Engineer: An arginine juts from a helix beside the C-terminal strand of our target, the lactose phosphotransferase system repressor from Bacillota.

The target sequence is: MSKSLTADRRNRIAQILMKEGSIKVGNLSERFGVSTETIRKDIIYLEEEGIATKSHGGAIAKSDFVERPLNVKESEHADAKAAIATAAIRLIQPGAAVILDTGSTTGAIARQLLLKEGLTIFTNSVTIAAMLAESDNAVYLFGGLVRSSSKAAVGDWATGALAAVHADIAFLGSDGFKGLAGPSTLSYEEAEFKKKVIAASTATYTVCDSSKCQSAGLFAYAGWKDVTGLIIDQNIQESAAEDISRETKLILAKN

The starting nanobody is: EVQLVESGGGVVQPGGSLRLSCAASGFTSSKQYMYWYRQAAGIERELIASIYSPDNIKYVDSVKGRFTISRDNSENTMYLQMNSLRAEDTGLYYCAAREVIDDPDVWIISIMYWGQGTLVTVSS

Computed backbone of the complex, before any changes:
């Protein structure tokens, strides 16, 4: 088999692995029309490149690039996310139009909004919309293709509906920003939605816990100068705080 | 609007001293970080000293023991006393500041405000 055909197959396997989190030898053998031994060699190559970890019958994505399920993220850094939510709530004026994207940090904000009333809340999160349907706030859910990992609605239905919306304030999660000039996410479709939220909002805040200084997503959705500020817990490294606060407002939540 | 105006730059021989001043106005907060940065030709600006309070002062190693940052809160003026000056201290010196709001639940830090710079030349 030529070198270019092998390289093309390996790139496609890597993309499947990053999107799905895991791959099975038998499935890929059938999909690509090659032997299971050929697929095993491809997995060894991806492991040597630092993209995959071999597993029984296949491989899993190296954890740096695996999007974790929302219910797992909700238990991680819970105290920090609660403190961030308290700081975020202080920014919401009575009667405001608010956009919440999907994420465990924006989910923490939504939990505190259960105690508020008279707001108009827009979200692409199935989870947040269901939670806040119990509140004394008006809740609009953007439709679209629901991503199973995050429960975010994405795609043209969501972004198209957003074009008719203006919000006073928006809160957007991030999967990290290590080595980047702004916040990023692991999903292209969620990054595109977040860009449209910025355009639809008077003020936009990135919200994430300080562990996100040590990770990065694949798709940047803004530079720091393109958002109104960052709300993050006070455990952010001083050098990161200094760099980011040169570009945008920095709100350190005390926990 | 926050404004920072540096003064006190000039030409001095090696081993000499200069005192830089930064007059600040327009702060809306009671607390601020204030900074001195310097920029030599062809090099990025570098932080050389910072002050938040009399008990929170930091210096980079290259100026430690030679430079002293201080602040007069009654006149909203920051100073940089530069002693034992060397040729490598030549550059444009910038005052910078960011406002700090310290509430029970949050610590809010503004974007950096910058002065125009004042030139220091150390040459024989």

How do they meet?

Analyst: That arginine, target R90, forms salt bridges with binder D103 and D105, while the CDR3 backbone pairs with target L250, L252 and K254. All structures and binding outcomes here are computed rather than measured. Numbering runs sequentially along each chain, without an antibody scheme.

Engineer: Binder V106 rests against target A87, R90 and I251. What does V to N at position 106 do?

Analyst: The modelled interaction gets weaker, and no reliable pose emerges. A polar amide probably suits this largely nonpolar patch poorly, so V106 stays.

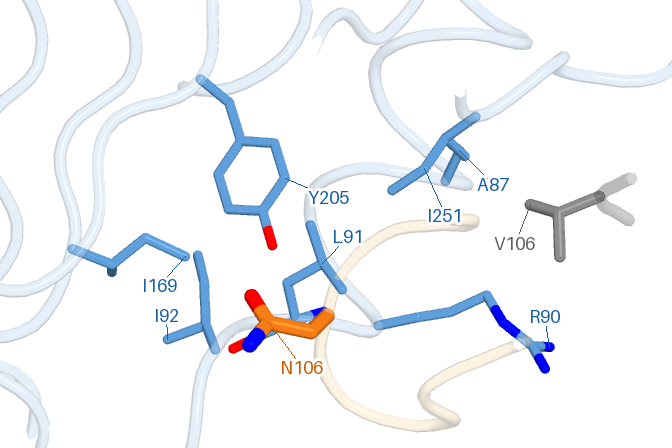
V to N at position 106 is overlaid on the earlier pose near target A87, R90 and I251, with the old side chain gray, the new orange and target residues blue. These views use one predicted model apiece and draw its polar contacts as dashes; the text goes by what most predictions agree on, which may be fewer bonds.

Engineer: And I to S at position 111, where the binder leans on target T248?

Analyst: Predicted binding is about the same, and I111 remains. Serine still touches T248, suggesting that this contact needs little bulk.

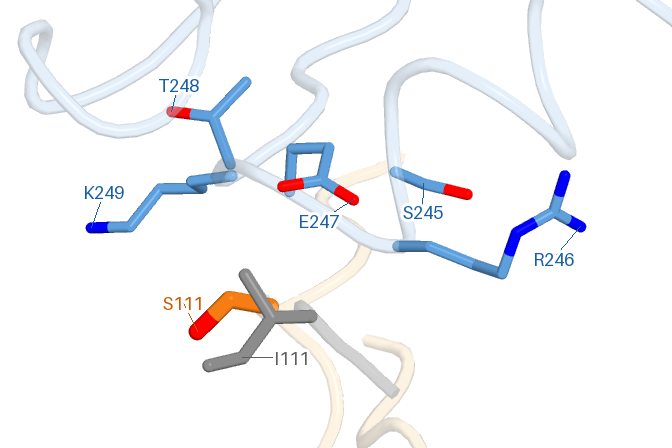
I to S at position 111 appears beside target E247, T248 and K249.

Engineer: Binder R98 hydrogen-bonds to target S245. Suppose R to Y at position 98 accompanies I to Y at position 111, against target T248?

Analyst: That variant is less likely to bind, by the model, and is set aside. It has no dependable pose. The rings may crowd the interface, but neither mutation can be blamed alone.

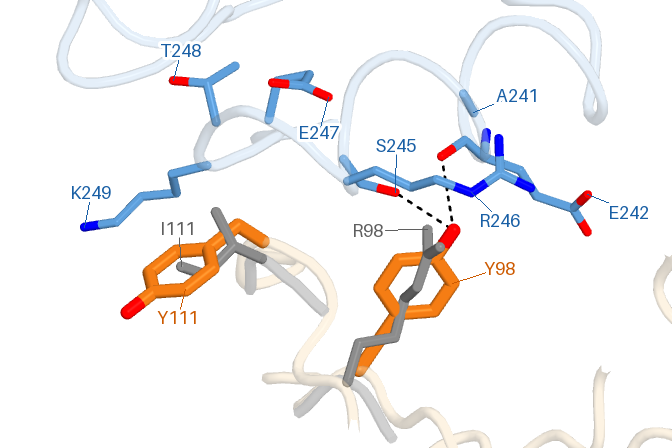
R to Y at position 98 and I to Y at position 111 are shown with target S245, R246 and T248.

Engineer: What about W to T at position 107? The tryptophan lies against target L252 and K254, and its backbone bonds to that of L252.

Analyst: The modelled interaction gets stronger, making this the best design so far. Threonine keeps both L252 contacts and gives up K254. Its small, branched side chain may favor the extended shape needed for strand pairing.

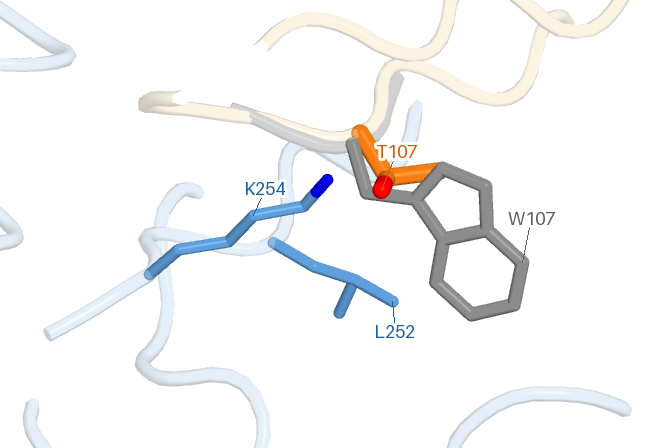
W to T at position 107 is drawn with target L252 and K254.

Engineer: With T107 in place, how does P to E at position 104 fare? The proline only grazes target K254.

Analyst: Expected binding hardly moves, so P104 stays. Glutamate also just brushes K254, apparently too peripheral for its charge to help.

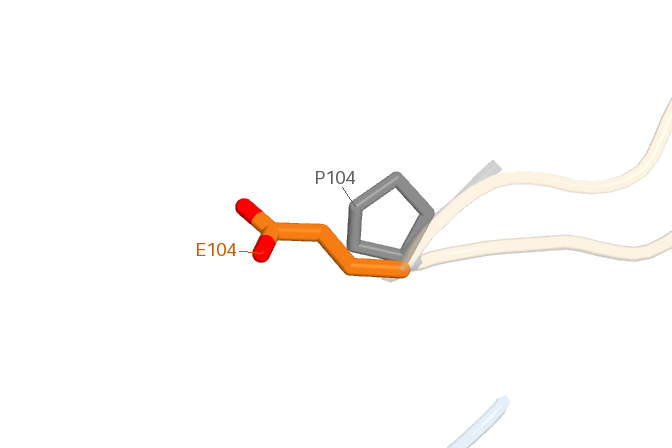
P to E at position 104 has no target residue near enough to draw.

Engineer: Binder I111 now contacts target E247 and T248, while M112 skims target S245. What of I to P at position 111 with M to L at position 112?

Analyst: This is expected to be a stronger binder, and both mutations carry forward. P111 sits against target T248 and K249, and L112 against target R246. Proline may steady the loop while leucine improves the fit, but their contributions cannot be separated.

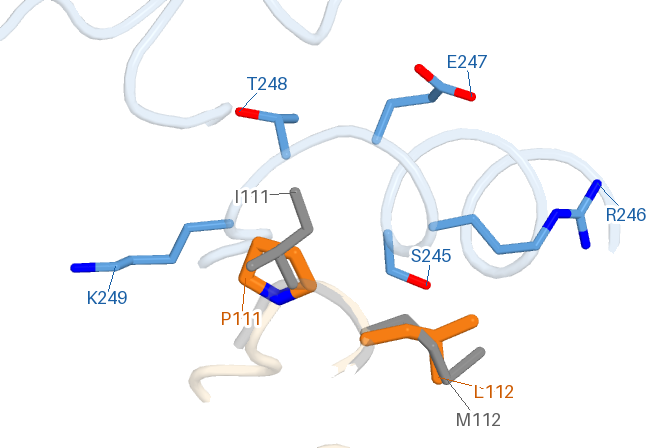
I to P at position 111 and M to L at position 112 appear with target R246, T248 and K249.

Engineer: Consider R to Y at position 98 with S to R at position 110. R98 bonds to and presses against target S245, which S110 scarcely reaches.

Analyst: By the model, binding becomes far less likely, and both are dropped. No convincing pose remains. Losing the hydrogen bond or adding positive charge near target R246 could each contribute.

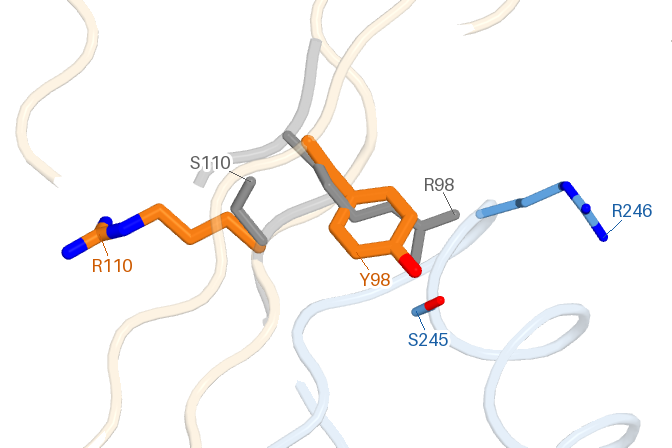
R to Y at position 98 and S to R at position 110 are shown with target S245 and R246.

Engineer: Binder D102 forms a salt bridge with target K254. What follows from D to P at position 102?

Analyst: A weaker modelled interaction, so D102 stays. Proline makes no lasting target contact, and binder I108 leaves target I251, although binder D105 gains a bridge to target R90. The missing charge or an altered loop shape may be responsible.

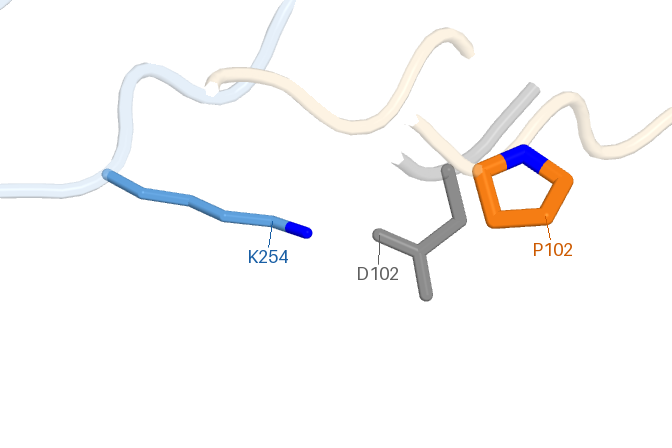
D to P at position 102 is drawn beside target K254.

Engineer: And D to N at position 103? That aspartate pairs with target R90 and has a backbone hydrogen bond to target K254.

Analyst: The binding prediction is essentially level, and D103 remains. Asparagine keeps the backbone bond, while binder D105 takes over the R90 bridge, which plausibly compensates.

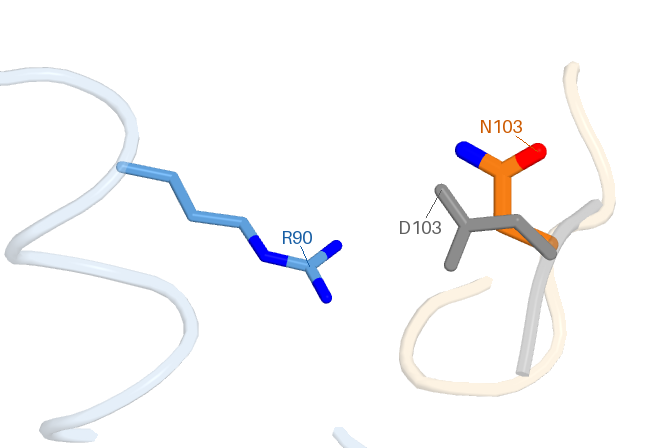
D to N at position 103 appears with target R90.

Engineer: Binder I108 lies on target K249 and I251, and P111 on target T248 and K249. How about I to D at position 108 plus P to W at position 111?

Analyst: A much weaker binder is expected, so neither is kept. The model cannot place it reliably. A charge against nonpolar I251 and a bulky ring at 111 are both plausible causes.

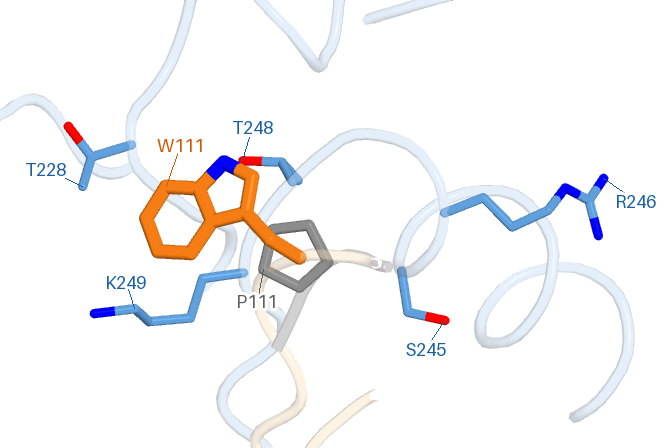
P to W at position 111 is overlaid on the earlier pose near target R246, T248 and K249.

Engineer: Take D to E at position 103 with P to D at position 104. D103 contacts target R90 and K254, while P104 brushes K254.

Analyst: Modelled binding changes little, and neither carries forward. E103 keeps only the backbone bond to K254, which D104 merely grazes. Binder D105 again picks up R90, so the nearby acids seem able to cover for each other.

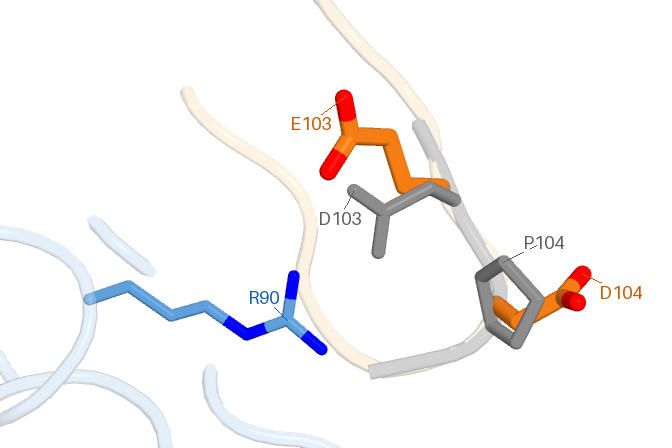
D to E at position 103 and P to D at position 104 are shown with target R90.

Engineer: What does P to F at position 111 do alone, given proline's contacts with target T248 and K249?

Analyst: It weakens the modelled interaction, so P111 stays. Phenylalanine touches T248 but loses K249. Proline's compact ring probably fits this bend better.

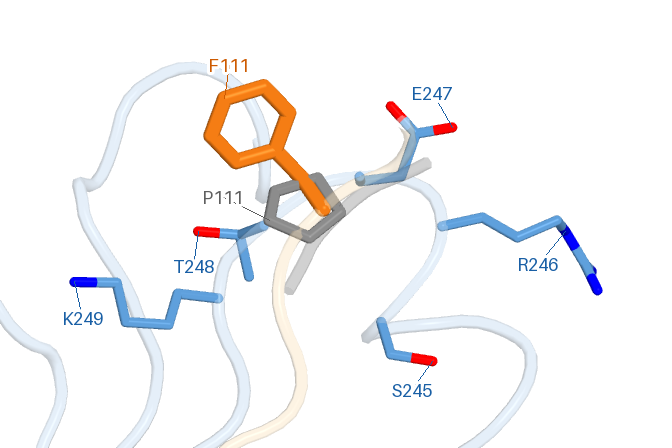
P to F at position 111 appears beside target T248 and K249.

Engineer: In the best design so far, binder D105 bonds backbone to backbone with target K254. What about D to S at position 105?

Analyst: The variant is about as likely to bind, by the model, and D105 remains. Serine preserves that bond and adds a hydrogen bond to target R90. The charge here seems dispensable, at least with binder D103 present.

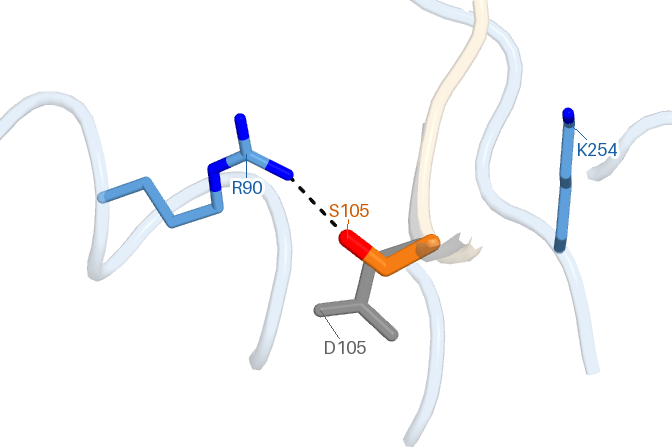
D to S at position 105 is drawn with target R90 and K254.

Engineer: And R to Q at position 98, where arginine rests on and hydrogen-bonds to target S245?

Analyst: A stronger binder is expected, and it becomes the best design so far. Glutamine bonds to both the side chain and backbone of S245. Binder K58 gains salt bridges with target E238 and E242, and binder I109 settles against S245. A shorter, neutral amide may let this helix sit closer.

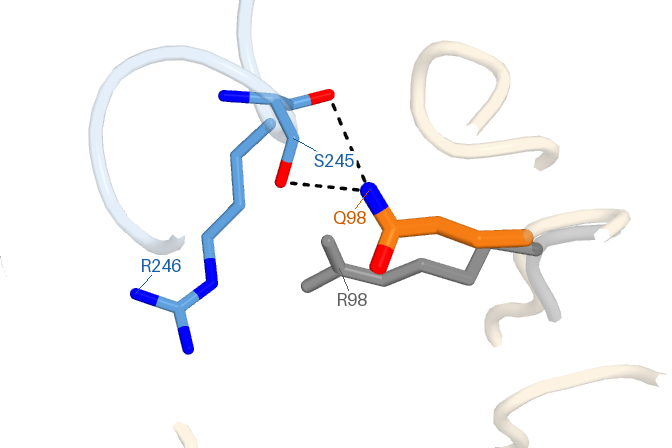
R to Q at position 98 is shown with target S245 and R246.

Engineer: With glutamine holding target S245 that way, what does Q to S at position 98 do?

Analyst: The modelled interaction gets far weaker, with no trustworthy pose, so Q98 stays. Serine is polar too, but probably too short to make those bonds.

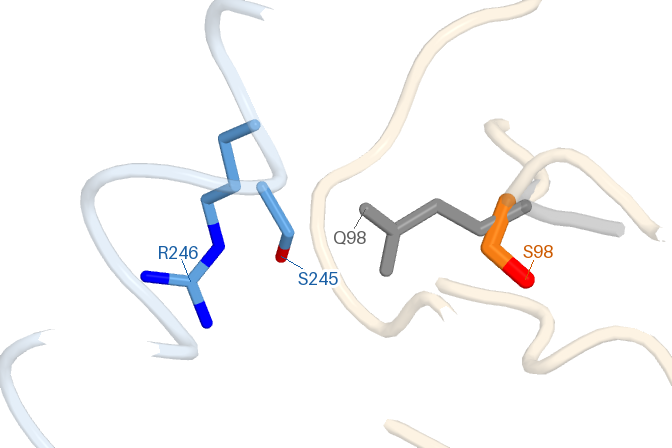
Q to S at position 98 is overlaid on the earlier pose beside target S245 and R246.

Engineer: How about T to F at position 107? Threonine touches target L252 and pairs with its backbone.

Analyst: The model makes binding less likely, so T107 stays. Phenylalanine retains both contacts, but binder K58 loses its bridge to target E238. The local contacts do not explain the drop, though tryptophan also trails threonine here.

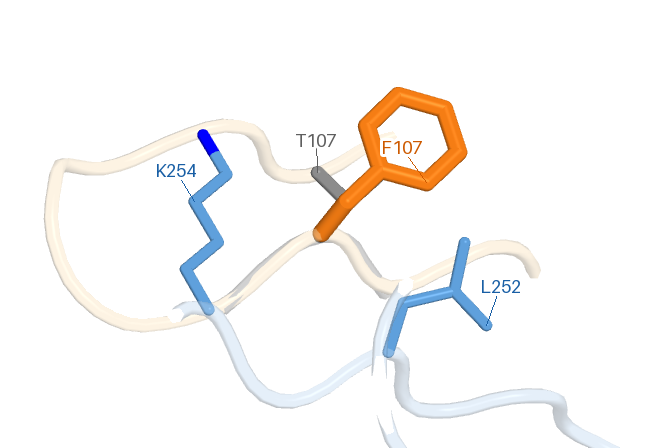
T to F at position 107 appears with target L252 and K254.

Engineer: Which design ranks highest overall?

Analyst: The one carrying Q98, T107, P111 and L112. It is expected to be a far stronger binder than the start, with moderate confidence in its predicted interface.

Its sequence is: EVQLVESGGGVVQPGGSLRLSCAASGFTSSKQYMYWYRQAAGIERELIASIYSPDNIKYVDSVKGRFTISRDNSENTMYLQMNSLRAEDTGLYYCAAQEVIDDPDVTIISPLYWGQGTLVTVSS

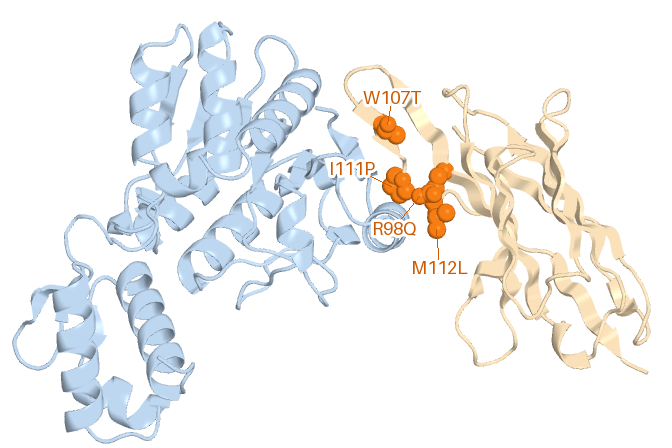
The whole complex shows the target in pale blue and the binder in pale orange, with mutated side chains as orange spheres.

Engineer: What does this target want from a binder?

Analyst: The predictions favor a CDR3 whose backbone pairs with target K254, L252 and L250 through positions 105, 107 and 109. Nonpolar V106, I108 and I109 cover target A87, I251 and L250, with threonine preferred at 107. Glutamine at 98 suits target S245, and P111 with L112 fits target R246, T248 and K249. An acid at 102 meets target K254, and one at 103 or 105 serves target R90. Binder Y37 and K58 add polar contacts, though neither is varied.

They disfavor aromatic rings at 107 and 111, asparagine at 106, serine at 98 and proline at 102. Tyrosine at 98, aspartate at 108 and arginine at 110 are suspect, but appear only alongside other mutations.